# Editing a minibinder against an Actinomycetes plasmid activator

The target is the plasmid replication, integration and excision activator from Actinomycetes.

Target sequence, possibly a single domain: MAIKEFIPVRFELVFPHGAYLNSEVMPVFAYEDGKKLGQAVHPETGERIWSVTVIDGDPELKAAQKAVTVKLIAGVQPVPPAAVPGSPFTPVEFTDMVVKPYVAESGFGGGRGRLTWTIQARDIVAATV

Starting binder: HESLSEQLVRIAREEQRLERELSRLESSGDDSPAVRARMAALEREMDRLIAEFERVARELEREQQQ

The two are predicted to dock like this:
Amino acid sequence: MAIKEFIPVRFELVFPHGAYLNSEVMPVFAYEDGKKLGQAVHPETGERIWSVTVIDGDPELKAAQKAVTVKLIAGVQPVPPAAVPGSPFTPVEFTDMVVKPYVAESGFGGGRGRLTWTIQARDIVAATV
Amino acid sequence: HESLSEQLVRIAREEQRLERELSRLESSGDDSPAVRARMAALEREMDRLIAEFERVARELEREQQQ
């Protein structure tokens, strides 16, 4: 079962160990019958949809499992914070976060369902470290 | 005072924590009886949380239709 609404949450509920920039902010494209239609827009606000990947700072995660995709809803492409000189890591936070939790099917047939969530935000900013 | 929406987020977060622990145990390669028992307990609790999530989600949907 999937709920229809996104639920407002604080950044620290989703990323209690912080998040670190792992990609550029890229447009999300809409498709119809396999044709690229241009950038996807949010159905309620009409604002453009962007995507960025971050690394979850949770030390209990394996390195390959730390990547998390966050969608950004903004009329203008969000600009991520600049890299910190001398550091391979760029700590970030998201503003106005919302989530839509849902039951996802296992990646293997006949497997257990699992709970996951879609994460949206309005902006990506430098974290206070 | 926890709203239905807050309950859904809490249930999802808790199930995700258990899923992470289960994944860690699975990748450890430890096949001892104690580890197998822990994994089975995690699976049962994850099933319970999914059932609870679905019940709360249905209740929220009913409230939004009123």

All structures and outcomes here are computed predictions rather than experimental measurements.

## F53V+Q64M

Problem: How does F53V+Q64M, in the binder's second helix, compare with the starting sequence?

Solution: It ranks far lower. Binder Phe53 rests against target Pro101, Tyr102, Val103 and Leu115, while binder Gln64 hydrogen-bonds to target Glu5. The variant cannot be placed reliably. Valine may be too small to cover the ring's nonpolar patch, though either edit could be responsible.

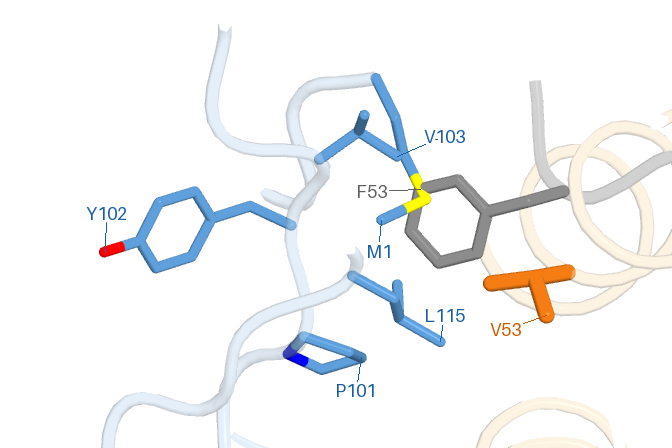
F53V near target Pro101, Tyr102, Val103 and Leu115, with the old side chain gray, the new one orange and target residues blue. In every panel, a dashed line is a polar contact in that particular model; the text counts only contacts that most of the models share.

## Q16H+E54V

Problem: What follows from Q16H+E54V, one edit in each helix?

Solution: Predicted binding is sharply reduced, leaving the binder's position uncertain. In the parent sequence, the best design so far, Gln16 lies against target Trp117 and Glu54 grazes target Met1 and Val103. A rigid histidine may fit poorly, or valine may weaken the helix.

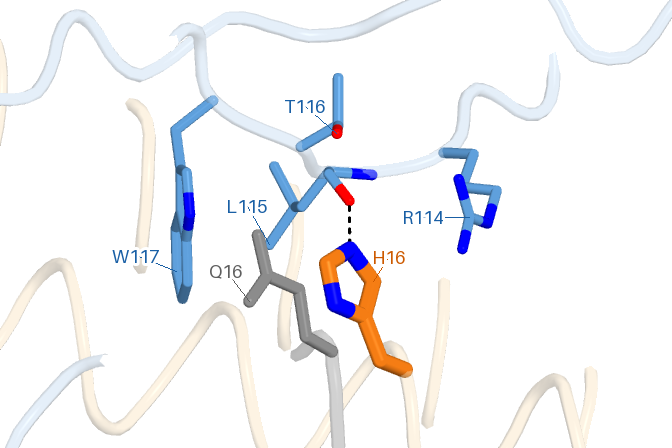
Q16H beside target Leu115, Thr116 and Trp117.

## E54F+R58S

Problem: What happens when E54F+R58S removes two charges from the second helix?

Solution: The variant ranks much lower and has no dependable arrangement on the target. Serine probably cannot reach target Met1 as binder Arg58 does, and phenylalanine adds bulk where binder Glu54 makes only glancing contact. This pair cannot separate the two effects.

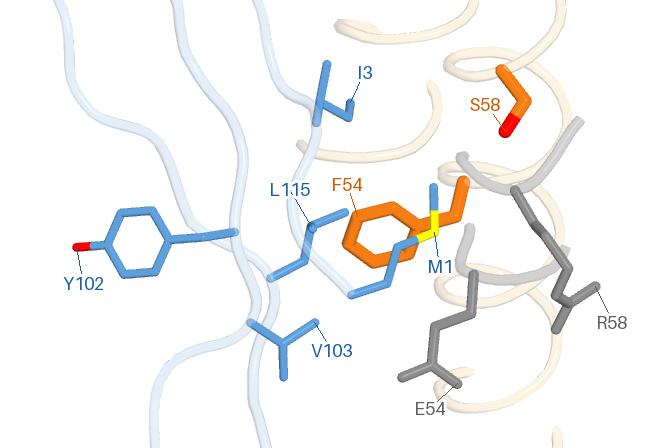
E54F+R58S near target Met1, Ile3 and Val103.

## D47E+E54W

Problem: D47E+E54W enlarges two second-helix side chains. How does it fare?

Solution: It ranks far lower, with no convincing complex. Binder Asp47 forms a salt bridge with target Arg112, and glutamate keeps the charge but changes the reach. Tryptophan at peripheral binder position 54 is the more drastic edit, making it a plausible but unproven cause.

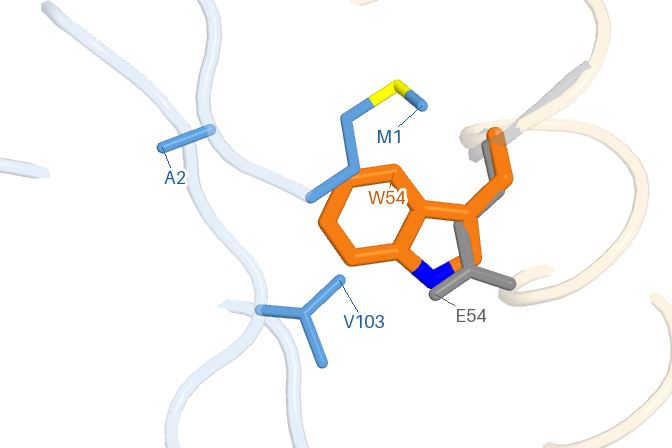
E54W laid onto the earlier design's pose, near target Met1, Ala2 and Val103.

## L8E

Problem: What does L8E do in the first helix?

Solution: It greatly reduces predicted binding. Binder Leu8 nestles against target Ile3 and Ile7, whereas the variant has no clear placement. Burying a carboxylate between these nonpolar side chains would probably strip away its water without supplying a polar partner.

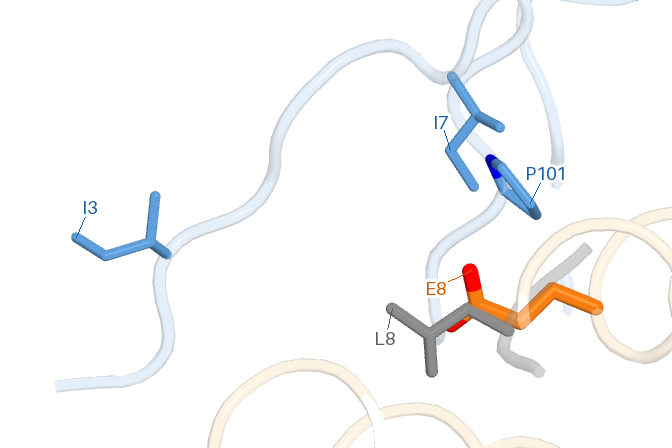
L8E beside target Ile3, Ile7 and Pro101.

## A12G+E15I

Problem: Where does the first-helix pair A12G+E15I rank?

Solution: Far lower than the parent sequence, and its docking is unresolved. Binder Ala12 touches target Trp117, and binder Glu15 hydrogen-bonds to the backbone of target Leu115. Glycine removes a methyl group and loosens helices, while isoleucine's side chain cannot hydrogen-bond, so both may contribute.

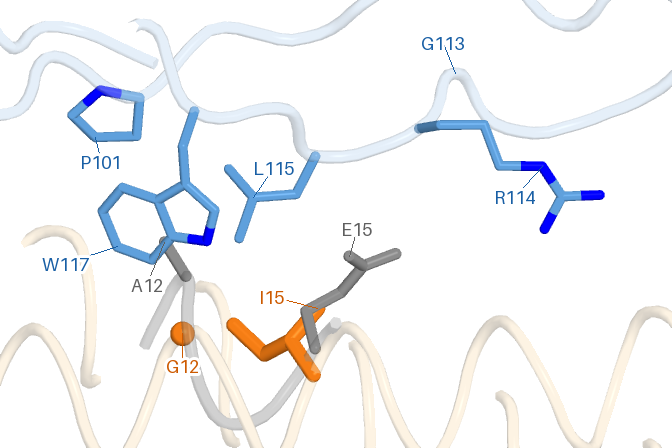
A12G+E15I near target Arg114, Leu115 and Trp117.

## L49I

Problem: L49I swaps leucine for its isomer in the second helix. What is the effect?

Solution: Predicted binding is strongly reduced, and no trustworthy complex emerges. Binder Leu49 only brushes target Leu115, so the contacts do not explain the loss. Branching closer to the backbone might disturb the binder's own packing.

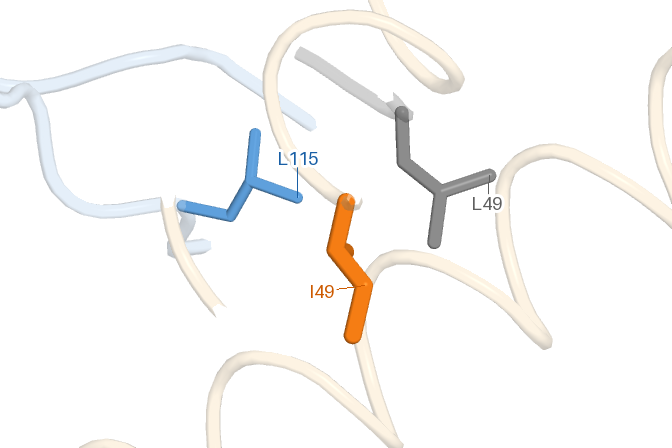
L49I beside target Leu115.

## R20Y

Problem: How does the first helix respond to R20Y?

Solution: The variant ranks lower and lacks a reliable placement. Binder Arg20 forms salt bridges with target Asp56 and Asp58 and leans on target Leu61. Tyrosine gives up the charge while remaining bulky, and its rigid ring may suit this acidic edge poorly.

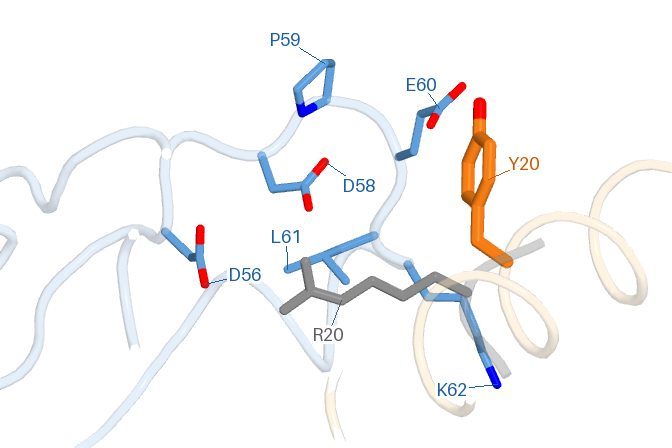
R20Y near target Asp56, Asp58 and Leu61.

## A12V

Problem: What comes of adding two methyl groups to the first helix with A12V?

Solution: Predicted binding is improved, and this variant becomes the parent sequence. Binder Ala12 meets only target Trp117, while Val12 also reaches target Leu115 and Thr116, apparently filling spare room. Elsewhere, binder Arg13 gains contact with target Pro16, and binder Arg24 forms a salt bridge with target Glu60.

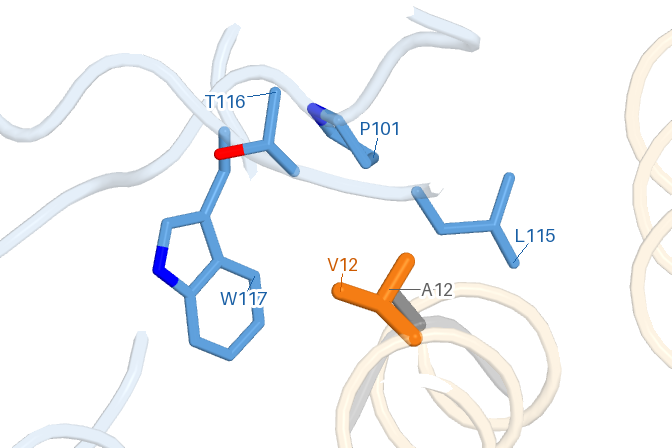
A12V beside target Leu115, Thr116 and Trp117.

## E15D+R58E

Problem: E15D+R58E shortens a first-helix acid and reverses a second-helix charge. What results?

Solution: Predicted binding is essentially unchanged, and the parent sequence stays. Binder Asp15 preserves the packing and backbone hydrogen bond with target Leu115. Binder Glu58 touches target Met1 as arginine does, suggesting that this contact depends little on charge.

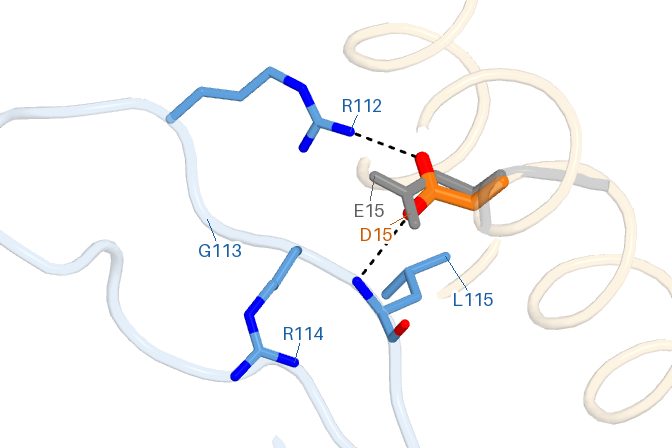
E15D near target Gly113, Arg114 and Leu115.

## E15L

Problem: How does E15L, in the first helix, compare?

Solution: It ranks much lower, with no well-defined complex. Leucine's side chain cannot make the hydrogen bond to target Leu115's backbone that both acids provide. That polar link appears to matter more than side-chain length.

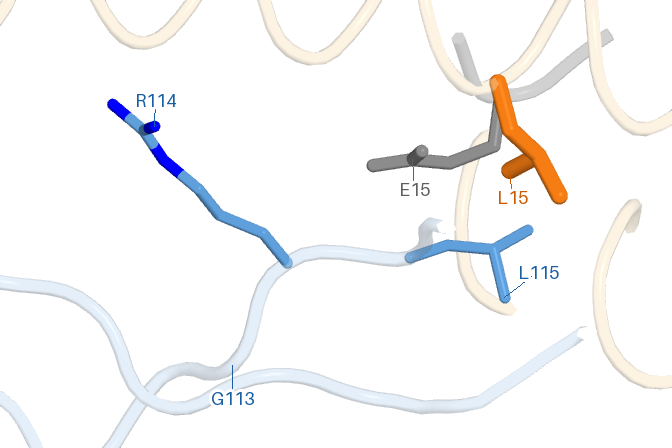
E15L beside target Gly113, Arg114 and Leu115.

## E19Q

Problem: What happens when E19Q neutralizes a first-helix acid?

Solution: The variant ranks about level and is not kept. Binder Gln19 still lies along target Arg114 but loses glutamate's salt bridge to it, so that charge pair seems to add little.

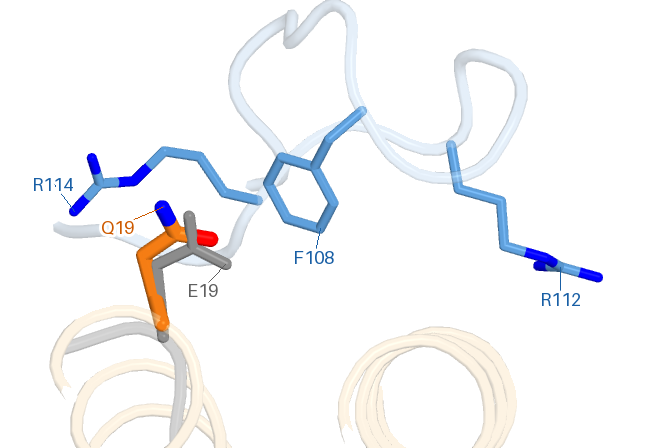
E19Q near target Phe108, Arg112 and Arg114.

## E54F

Problem: What does the second-helix edit E54F do alone?

Solution: It substantially reduces predicted binding. In the current parent sequence, Glu54 touches target Met1, while Phe54 meets target Val103 instead. Binder Val12 gains target Pro101, but binder Arg24 loses its salt bridge to target Glu60. The ring may shift the binder unfavorably, consistent with the earlier losses among variants with nonpolar residues here.

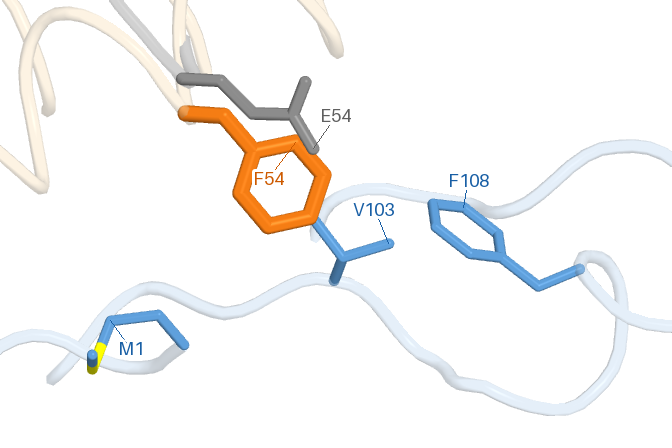
E54F near target Met1, Val103 and Phe108.

## S27A+Q64R

Problem: How does S27A+Q64R, near the ends of the two helices, rank?

Solution: About the same, so neither edit is carried forward. Binder Ala27 loses serine's faint contact with target Lys62. Binder Arg64 forms a salt bridge with target Glu5, which Gln64 now only skims. The effects may be small or may cancel.

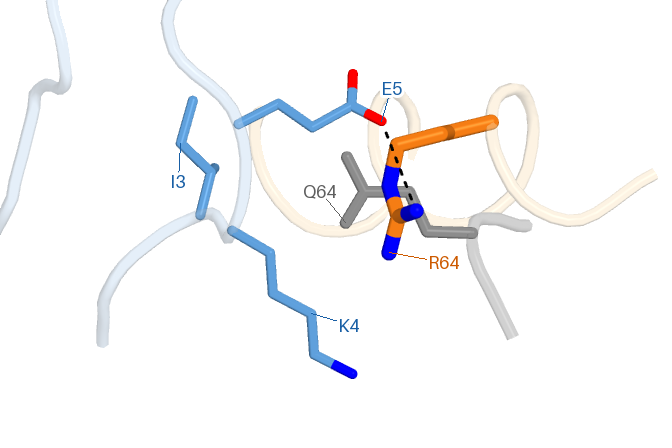
Q64R beside target Ile3, Lys4 and Glu5.

## Q16M

Problem: Q16M replaces a first-helix amide with a thioether. What follows?

Solution: The variant ranks higher and becomes the parent sequence. Binder Gln16's hydrogen bond to target Leu115's backbone gives way to Met16 packing against target Thr116 and Trp117. A flexible nonpolar chain probably suits this surface better. Binder Arg20 also regains its salt bridge to target Asp56, while binder Arg13 leaves target Pro16.

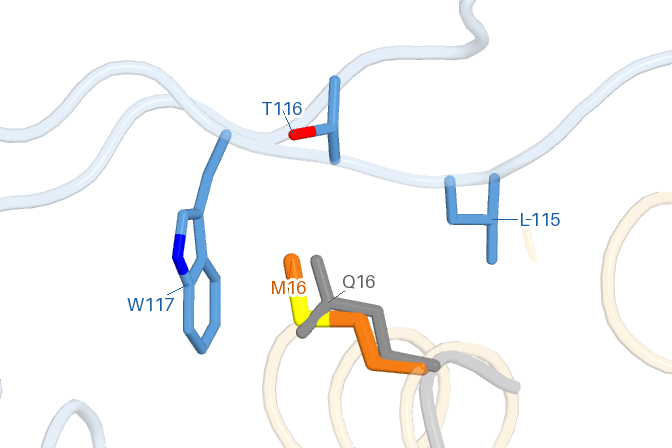
Q16M beside target Leu115, Thr116 and Trp117.

## V12L

Problem: What does one more carbon do in the first-helix edit V12L?

Solution: Predicted binding is greatly reduced, and the binder's placement becomes doubtful. Binder Val12 fits against target Leu115, Thr116 and Trp117. Since valine outranks both alanine and leucine, the space appears to have a narrow size limit.

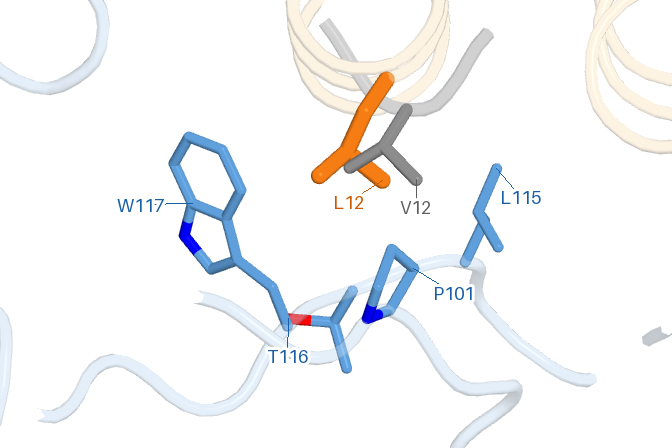
V12L near target Pro101, Leu115, Thr116 and Trp117.

## I11W+M16W

Problem: How does I11W+M16W fare, with two tryptophans in the first helix?

Solution: It ranks far lower. Binder residue 11 grazes target Leu115 either way. Binder Trp16 keeps target Trp117, trades Thr116 for Leu61 and Gln65, and hydrogen-bonds to Leu115's backbone. Binder Glu6 and Arg13 find new partners, but binder Val9 loses target Ile7 and Val9, suggesting that the added bulk displaces the helix.

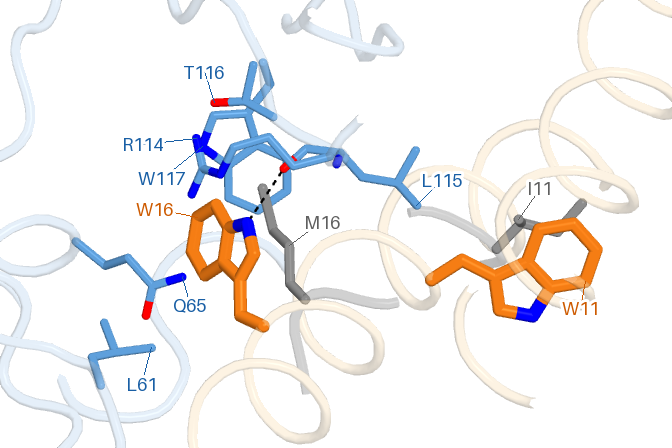
I11W+M16W near target Leu61, Gln65, Leu115 and Trp117.

## M16W+R24G

Problem: What is the outcome of M16W+R24G, also in the first helix?

Solution: Predicted binding is again sharply reduced. Binder Trp16 reaches target Leu61 and Gln65, while binder Gly24 loses arginine's salt bridge to target Glu60. Despite gains at binder Glu6 and Leu8, binder Val9 loses the same partners as before. The repeated pattern points toward Trp16, although neither variant isolates it.

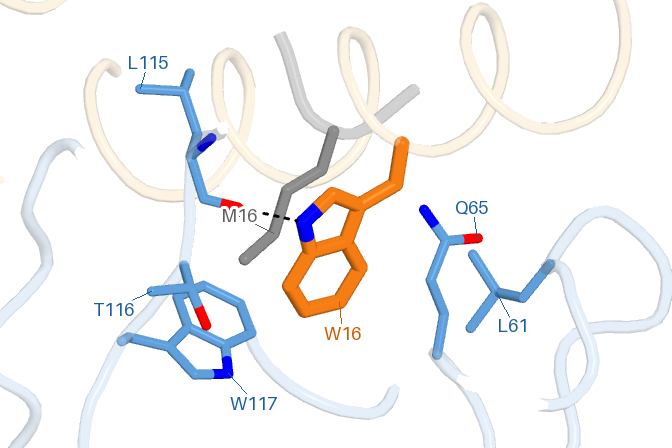
M16W beside target Leu61, Gln65 and Trp117.

## R20A+Q64R

Problem: R20A+Q64R removes an arginine from the first helix and adds one to the second. Where does it rank?

Solution: Higher, and both edits are kept. Binder Ala20 retains target Leu61 but gives up the salt bridges to Asp56 and Asp58. Binder Arg64 replaces a faint touch with packing against target Glu5 and hydrogen bonds to the backbones of Glu5 and Phe6. Binder Arg13 moves from target Leu13 to Val14 and Pro16, while binder Ser5 and Val9 leave target Ile7. The smaller alanine may let the binder resettle, but neither edit can be credited alone.

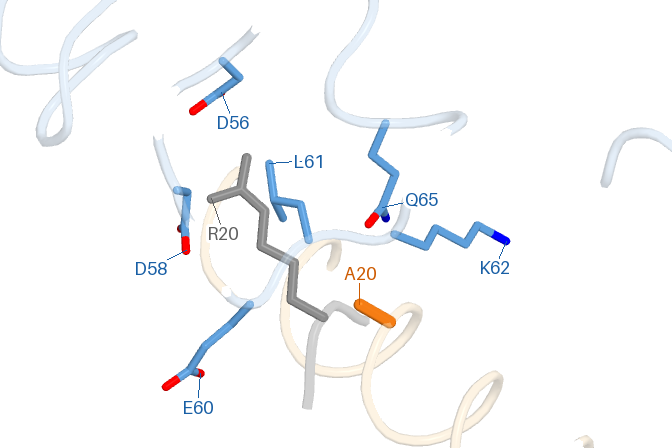
R20A near target Asp56, Asp58 and Leu61.

## A12V+Q16M+R20A+Q64R

The best design carries these four edits and ranks far higher than the start, with a confidently predicted interface.

Final binder: HESLSEQLVRIVREEMRLEAELSRLESSGDDSPAVRARMAALEREMDRLIAEFERVARELERERQQ

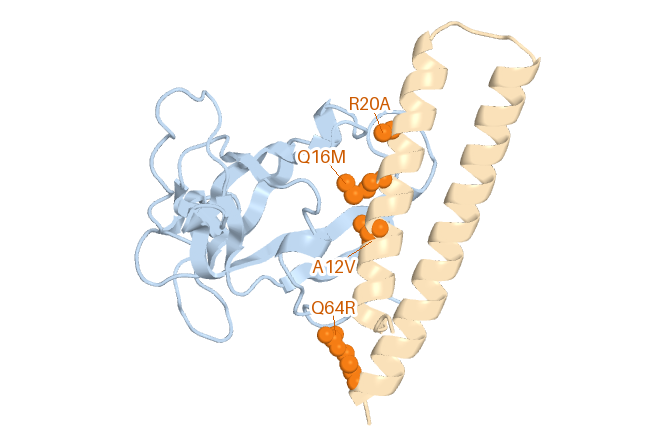
The whole final complex, with the target pale blue, the binder pale orange and side chains that differ from the start as orange spheres.

## What this target wants from a binder

The predictions favor closely fitted nonpolar side chains over the target strands containing Pro101 to Val103 and Leu115 to Trp117. Binder Val12, Ile50 and Phe53 cover this surface, with valine the best size tried at position 12. Binder position 15 favors an acid that can hydrogen-bond to target Leu115's backbone. Position 16 favors flexible methionine, which lies against target Leu61 and Gln65 in the final model.

Around this core, the predictions favor binder Ala20 and Arg64 as a pair. Target Asp56 and Asp58 still have positive partners in the final model: binder Arg13 bridges both, and Arg17 bridges Asp58. Charge appears less important at binder positions 19 and 58.

The predictions argue against an acid at binder position 8, leucine at 12 or 15, tyrosine at 20, isoleucine at 49 and phenylalanine at 54. Paired edits also cast doubt on tryptophan at 16, valine at 53 and other nonpolar residues at 54. Extra bulk appears useful only where it fits without displacing the rest of the binder.